The starting design is a 65-residue minibinder directed at an SseB protein N-terminal domain-containing protein from Cyanobacteriota. It lays its helix against a largely helical surface of the target, with its strands adding contacts alongside. All structures and binding effects described here are predicted by computation, and none has been measured at the bench.

The target sequence, possibly one domain of the full protein, is: MDIEKQIQTLIDEAPDQTTGQAISLVAPLLKEIAGQLPRQLYYVVQSLGQGWVMTTLRGRQDPKTTKTVVYAYPSLEAAAASAADNPQMMALPHPSTHLLFQLLSLKQLDSIIFMQVKGKGQGIEVPRTMLEQVMRAQLQQLKEKGEPPADIA

The starting binder sequence is: SVNLKPFYEHFIERFIEILTGEGAADLAFESDEDGRELRIYNAETYEVVAIFLFDPEKNTLTRIQ

Binder Phe7, Tyr8, Phe11 and Phe15 form an aromatic stripe along the helix, covering target Ala22, Ile23, Val26, Phe101 and their neighbours. Binder Arg14 and Glu17 form salt bridges with target Glu132 and Lys107, respectively. On the strands, binder Phe54, Asn59 and Leu61 gather around target Leu25. Each mutant is built from and compared with the best design so far, and its replacements are kept only if it is predicted to be an improvement.

The first mutant, Arg14Lys/Asn59Tyr, is expected to hurt binding. The lysine preserves the salt bridge with target Glu132. The tyrosine gives up the asparagine's hydrogen bonds to target Ser24, instead bonding to the backbone of target Leu25 and touching Pro28 and Leu142. With contacts both gained and lost, the cause is unclear.

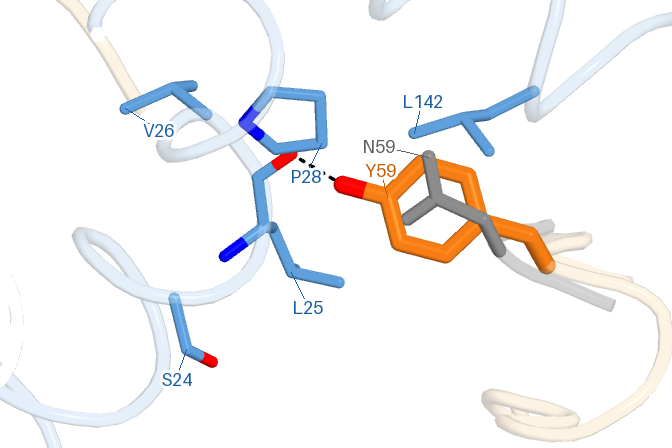
Asn59Tyr near target Ser24, Leu25, Pro28 and Leu142, with the old binder laid onto the new pose, the old side chain gray, the new one orange and target residues blue. Each close-up shows one of several predicted models, with close polar atoms joined by dashes; the text counts only contacts that most of the models share.

Phe7Ile/Ile12Met is expected to help. At binder position 7, isoleucine retains contact with target Phe101, Gln102 and Leu106, though not Ser105. At position 12, methionine rests against target Thr19 and Ala22, which the old side chain only grazed. Its longer reach may fill that space better, although the two effects cannot be separated. Both replacements are carried forward.

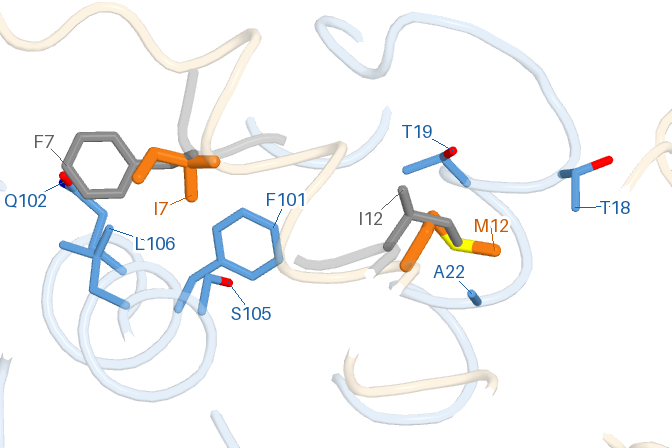
Phe7Ile and Ile12Met with target Thr19, Ala22, Phe101, Gln102 and Leu106.

Together, the replacements in Val2Tyr/Phe11Trp/Asn59Leu are expected to hurt. Binder position 2 loses its contact with target His94, and leucine cannot reproduce the asparagine's hydrogen bonds to target Ser24. The tryptophan keeps all the phenylalanine's partners and adds target Met135, so either its bulk carries a hidden cost or the other losses outweigh the gain.

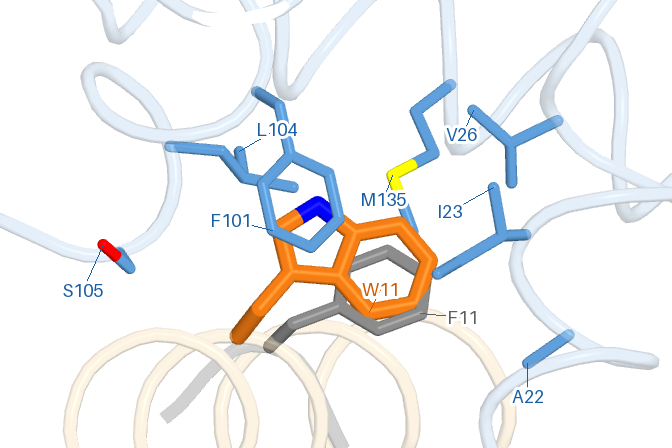
Phe11Trp among target Ala22, Ile23, Val26, Phe101 and Met135.

Tyr8Ile/Phe15Met is expected to hurt considerably. Binder Tyr8 hydrogen-bonds to the backbone of target Leu10 and spreads across a site that includes Glu13, Ala14, Ile23 and Phe101, whereas isoleucine reaches only Pro15 and Thr19. The methionine exchanges target Leu139 for Met135. Vacating so much of the tyrosine's site seems the likelier source of damage.

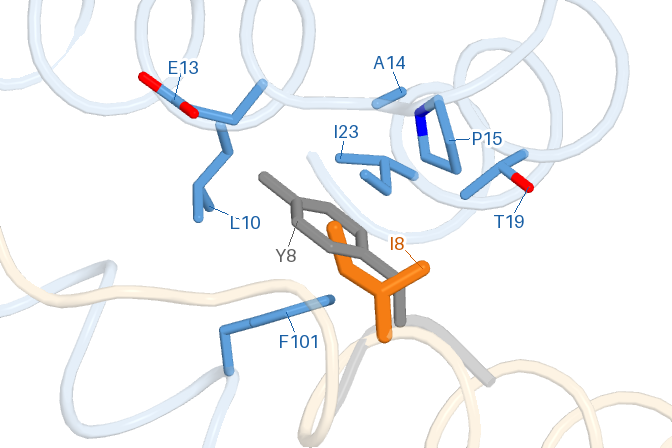
Tyr8Ile with target Leu10, Pro15, Thr19, Ile23 and Phe101.

The next mutant, Phe11Trp/Phe15His/Glu17Gln, is expected to hurt severely. It cannot be placed reliably on the target, so its contacts are unknown. Plausibly, histidine is too polar for the surface formed by target Ala22, Leu25 and Leu139, while tryptophan crowds the adjacent site. Glutamine also lacks the charge for a salt bridge with target Lys107.

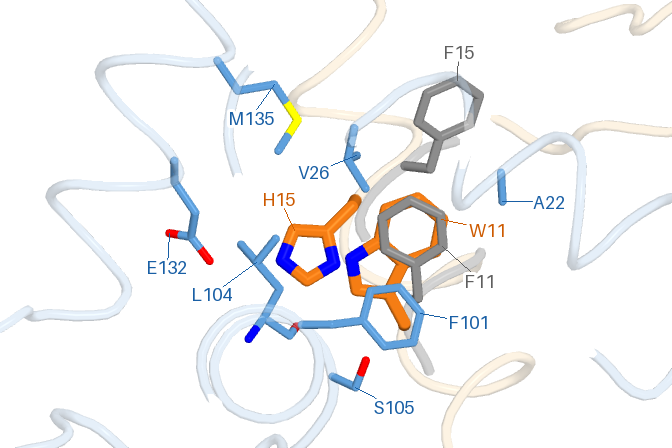
Phe11Trp and Phe15His with target Ala22, Val26, Phe101 and Met135.

In Pro6Glu/Arg14Leu/Phe54Leu, the combination is expected to help. Binder Arg14 pairs with target Glu132 but also lies near the positive Lys107 and Arg128. Leucine sheds both the attraction and the likely repulsion, and settles against the nonpolar target Met135. Binder Leu54 touches target Gln21 and Leu25, where phenylalanine met Gln21 and Ala22. Binder position 6 makes no lasting contact either way, though removing proline may steady the helix. The gain cannot be assigned to one replacement, and it comes despite the loss of binder Glu17's salt bridge. All three are carried forward.

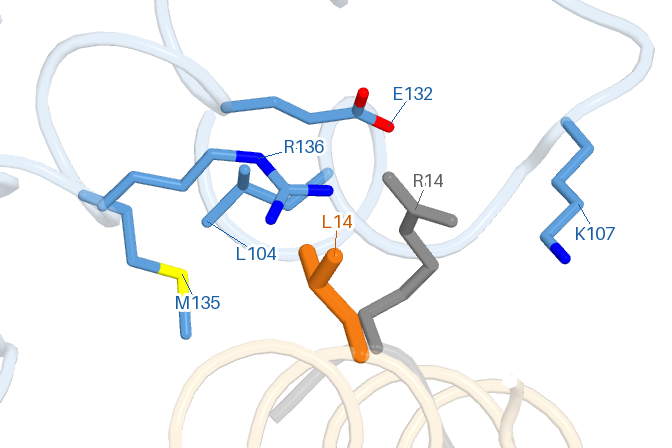
Arg14Leu beside target Lys107, Glu132 and Met135.

Tyr8Lys/Phe11Lys is expected to hurt greatly, and no dependable binding pose emerges. Both original rings lie against target Ile23 and Phe101. Lysines there would probably have to bury their charges while providing none of the broad, flat surface of a ring.

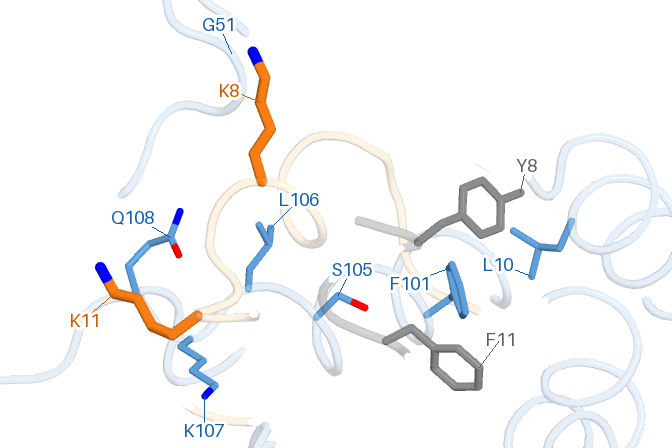
Tyr8Lys and Phe11Lys laid onto the earlier design's pose, near target Leu10, Phe101, Ser105 and Leu106.

Introducing Ser1Thr/Ile7Ser/Leu61Gln is expected to hurt substantially. In the best design so far, binder Leu61 nestles among target Leu25, Leu139, Leu142 and Lys143 and shares a backbone hydrogen bond with Leu142. Glutamine holds none of these contacts. Binder Ser7 retains only target Phe101, and the pose shifts. A new backbone hydrogen bond from binder Thr1 to target Gln50 apparently cannot offset the loss of two hydrophobic side chains.

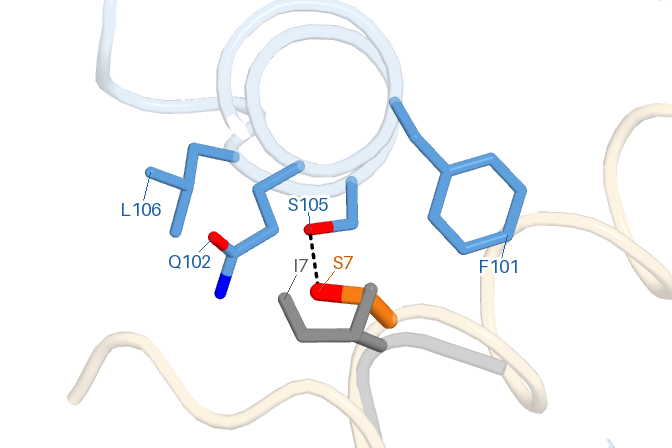
Ile7Ser with target Phe101, Gln102, Ser105 and Leu106.

The pair Phe11Val/Phe15Trp is expected to hurt markedly. Valine still touches target Phe101 and picks up Ser105, but falls short of Ala22, Ile23, Val26 and Met135. The tryptophan finds no new partner and also loses target Met135. Extra bulk one helical turn away thus seems a poor substitute for the ring at binder position 11.

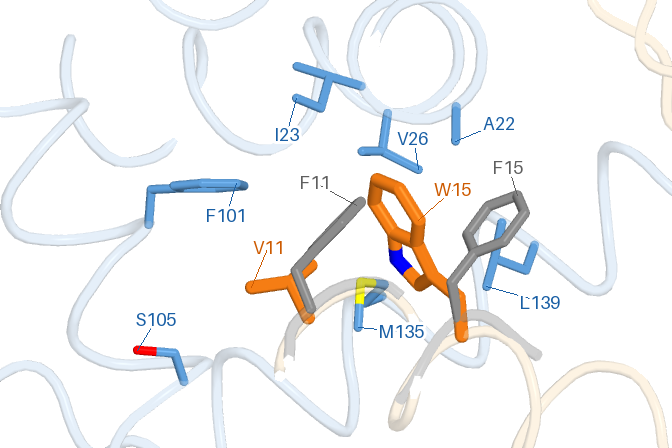
Phe11Val and Phe15Trp with target Ala22, Ile23, Val26, Phe101, Met135 and Leu139.

Arg36Leu/Arg63Lys is expected to make little difference. The leucine, in a binder loop, firms up a glancing contact with target Gln21, while neither side chain at binder position 63 engages the target consistently. Both positions appear peripheral, and the replacements are not kept.

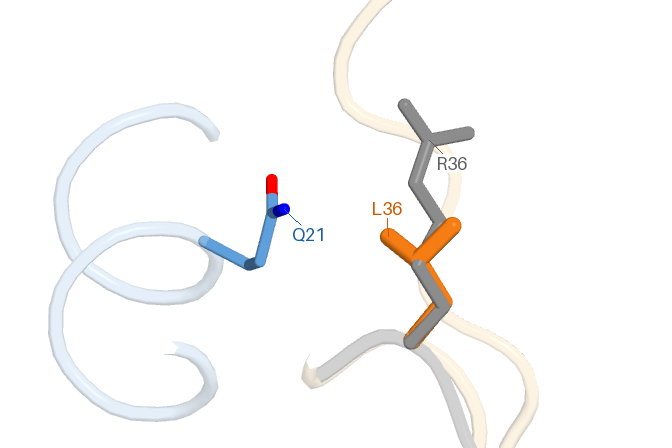
Arg36Leu beside target Gln21.

Glu33Asn/Asp34Gln/Leu61Trp is expected to hurt. The tryptophan keeps target Leu25 and Leu142 and gains Gln21 and Ala22, but loses Leu139, Lys143 and the backbone hydrogen bond with Leu142, suggesting that it is too large to sit as leucine does. In the binder's loop, position 33 remains marginal, and the backbone hydrogen bond to target Gln21 passes from binder position 34 to Gly35.

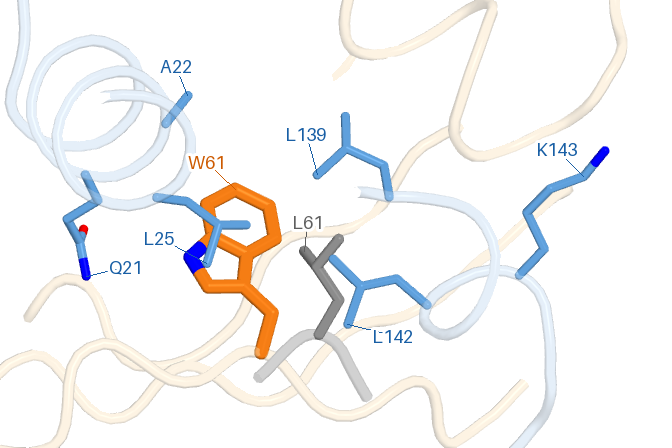
Leu61Trp among target Gln21, Leu25, Leu139, Leu142 and Lys143.

With Phe11Glu/Arg63Asn, the replacements are expected to hurt badly, and the binder's placement becomes uncertain. Since binder Arg63 has no stable contact to lose, suspicion falls on the glutamate, which would bring a negative charge among the nonpolar target Ile23, Val26, Phe101 and Met135.

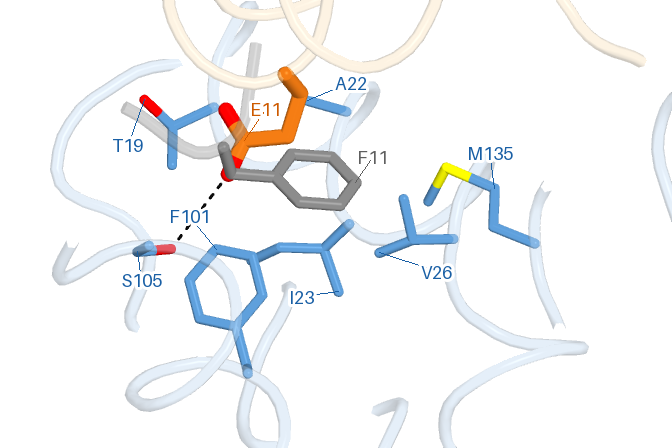
Phe11Glu with target Ala22, Ile23, Val26, Phe101 and Met135.

Ser1Ile/Met12Thr/Thr60Trp is expected to hurt a great deal. The isoleucine merely brushes the target, and the tryptophan meets target Lys145 and Gly146 just as its predecessor does. The short binder Thr12 loses target Ala22 and scarcely reaches Thr19. This fits a need for length at binder position 12, though the contacts do not fully explain so large an effect.

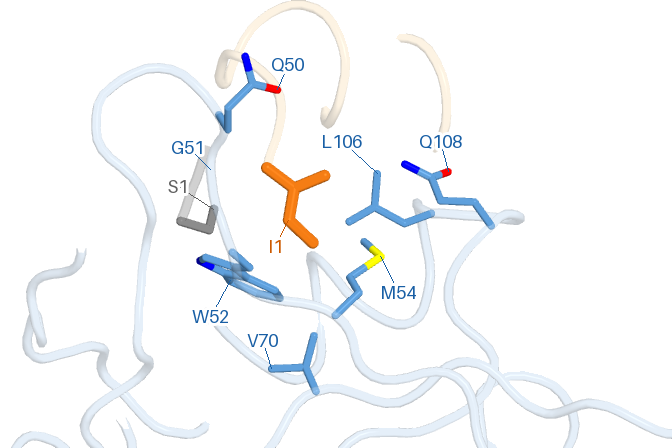
Ser1Ile near target Gly51, Met54, Leu106 and Gln108, with the old binder laid onto the new pose.

The mutant Phe29Val/Glu33Ala/Asp55Ser is expected to hurt. Valine loses the ring's contact with target Thr18, and binder Ser31 also stops leaning on that residue. Binder positions 33 and 55 only skim the target before and after, so reduced cover of target Thr18 is the most plausible cause.

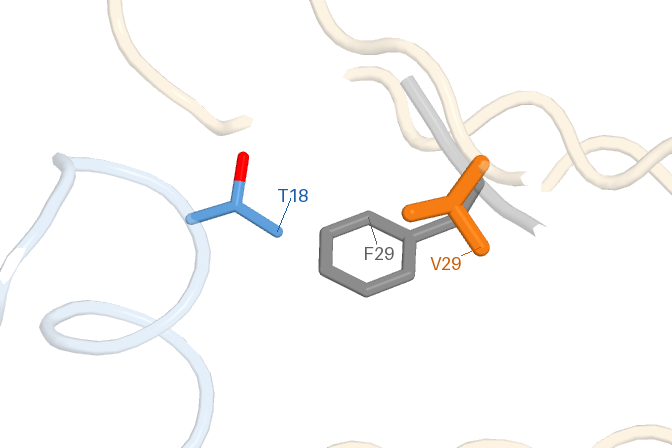
Phe29Val beside target Thr18.

Tyr8Phe/Met12Gln/Leu19Ala is expected to hurt strongly. Phenylalanine preserves most of the tyrosine's packing but lacks the hydroxyl that bonds to the backbone of target Leu10. Glutamine trades the methionine's packing against target Thr19 and Ala22 for a hydrogen bond to Thr19. The alanine keeps a backbone hydrogen bond to target Lys143. The missing hydroxyl and the added polarity may both matter, but neither is tested alone.

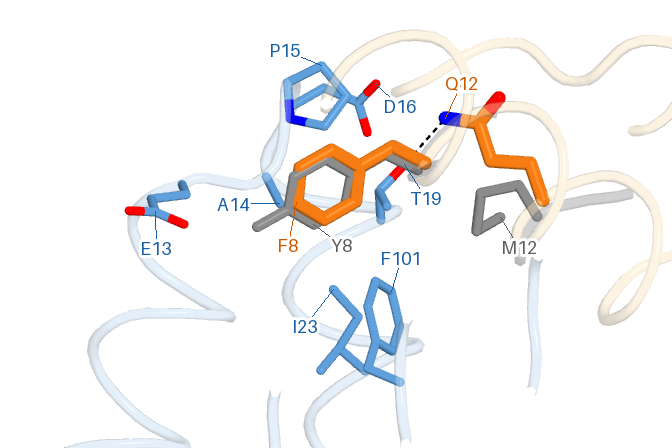
Tyr8Phe and Met12Gln with target Glu13, Pro15, Thr19, Ile23 and Phe101.

Combining Pro56Asn/Leu61Glu is expected to hurt sharply. Binder Pro56 lies against target Gln21, Ser24 and Leu25, while binder Leu61 spans target Leu25, Leu139 and Leu142. Neither new side chain keeps a steady contact, and the binder moves. Like glutamine before it, glutamate is probably too polar for this cluster of leucines.

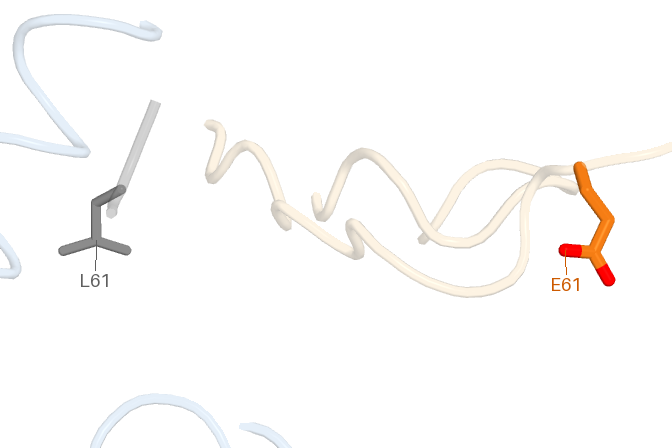
Leu61Glu with the old binder laid onto the new pose and no target residue near enough to draw.

The best design overall carries Pro6Glu/Phe7Ile/Ile12Met/Arg14Leu/Phe54Leu. It is predicted to bind far better than the starting design, through a confidently modelled interface.

Its sequence is: SVNLKEIYEHFMELFIEILTGEGAADLAFESDEDGRELRIYNAETYEVVAIFLLDPEKNTLTRIQ

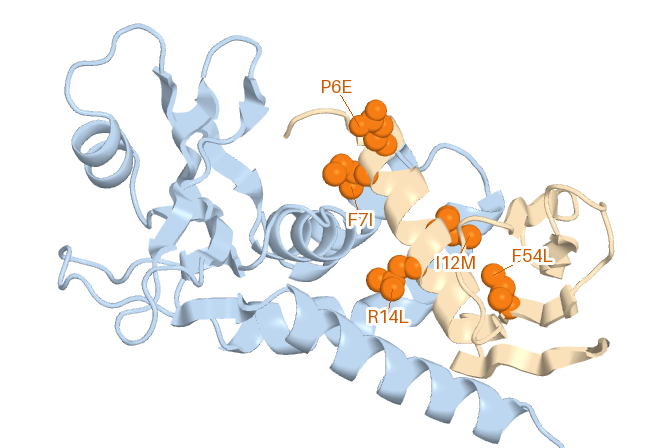
The final complex, with the target pale blue, the binder pale orange and side chains that differ from the start shown as orange spheres.

Against this target, the predictions favor a hydrophobic helical face with closely matched side-chain sizes, although each preference is inferred from replacements made in groups. Binder Tyr8 supplies both a ring and a hydrogen bond to the target backbone, while binder Phe11 and Phe15 cover the nonpolar surface around target Ala22, Val26 and Met135. Beside them, the favored binder has isoleucine at 7, a long nonpolar methionine at 12 and leucine at 14, where the original salt bridge appears dispensable. Outside the helix, it places Leu61 in the target's leucine cluster, supported by binder Leu54 and Pro56, and rests Phe29 on target Thr18.

The predictions disfavor charge at binder positions 8, 11 and 61, polar side chains at 7, 12, 15 and 61, and smaller ones at 8, 11 and 29. Greater bulk is no remedy, since every mutant with tryptophan at 11, 15 or 61 is expected to hurt binding.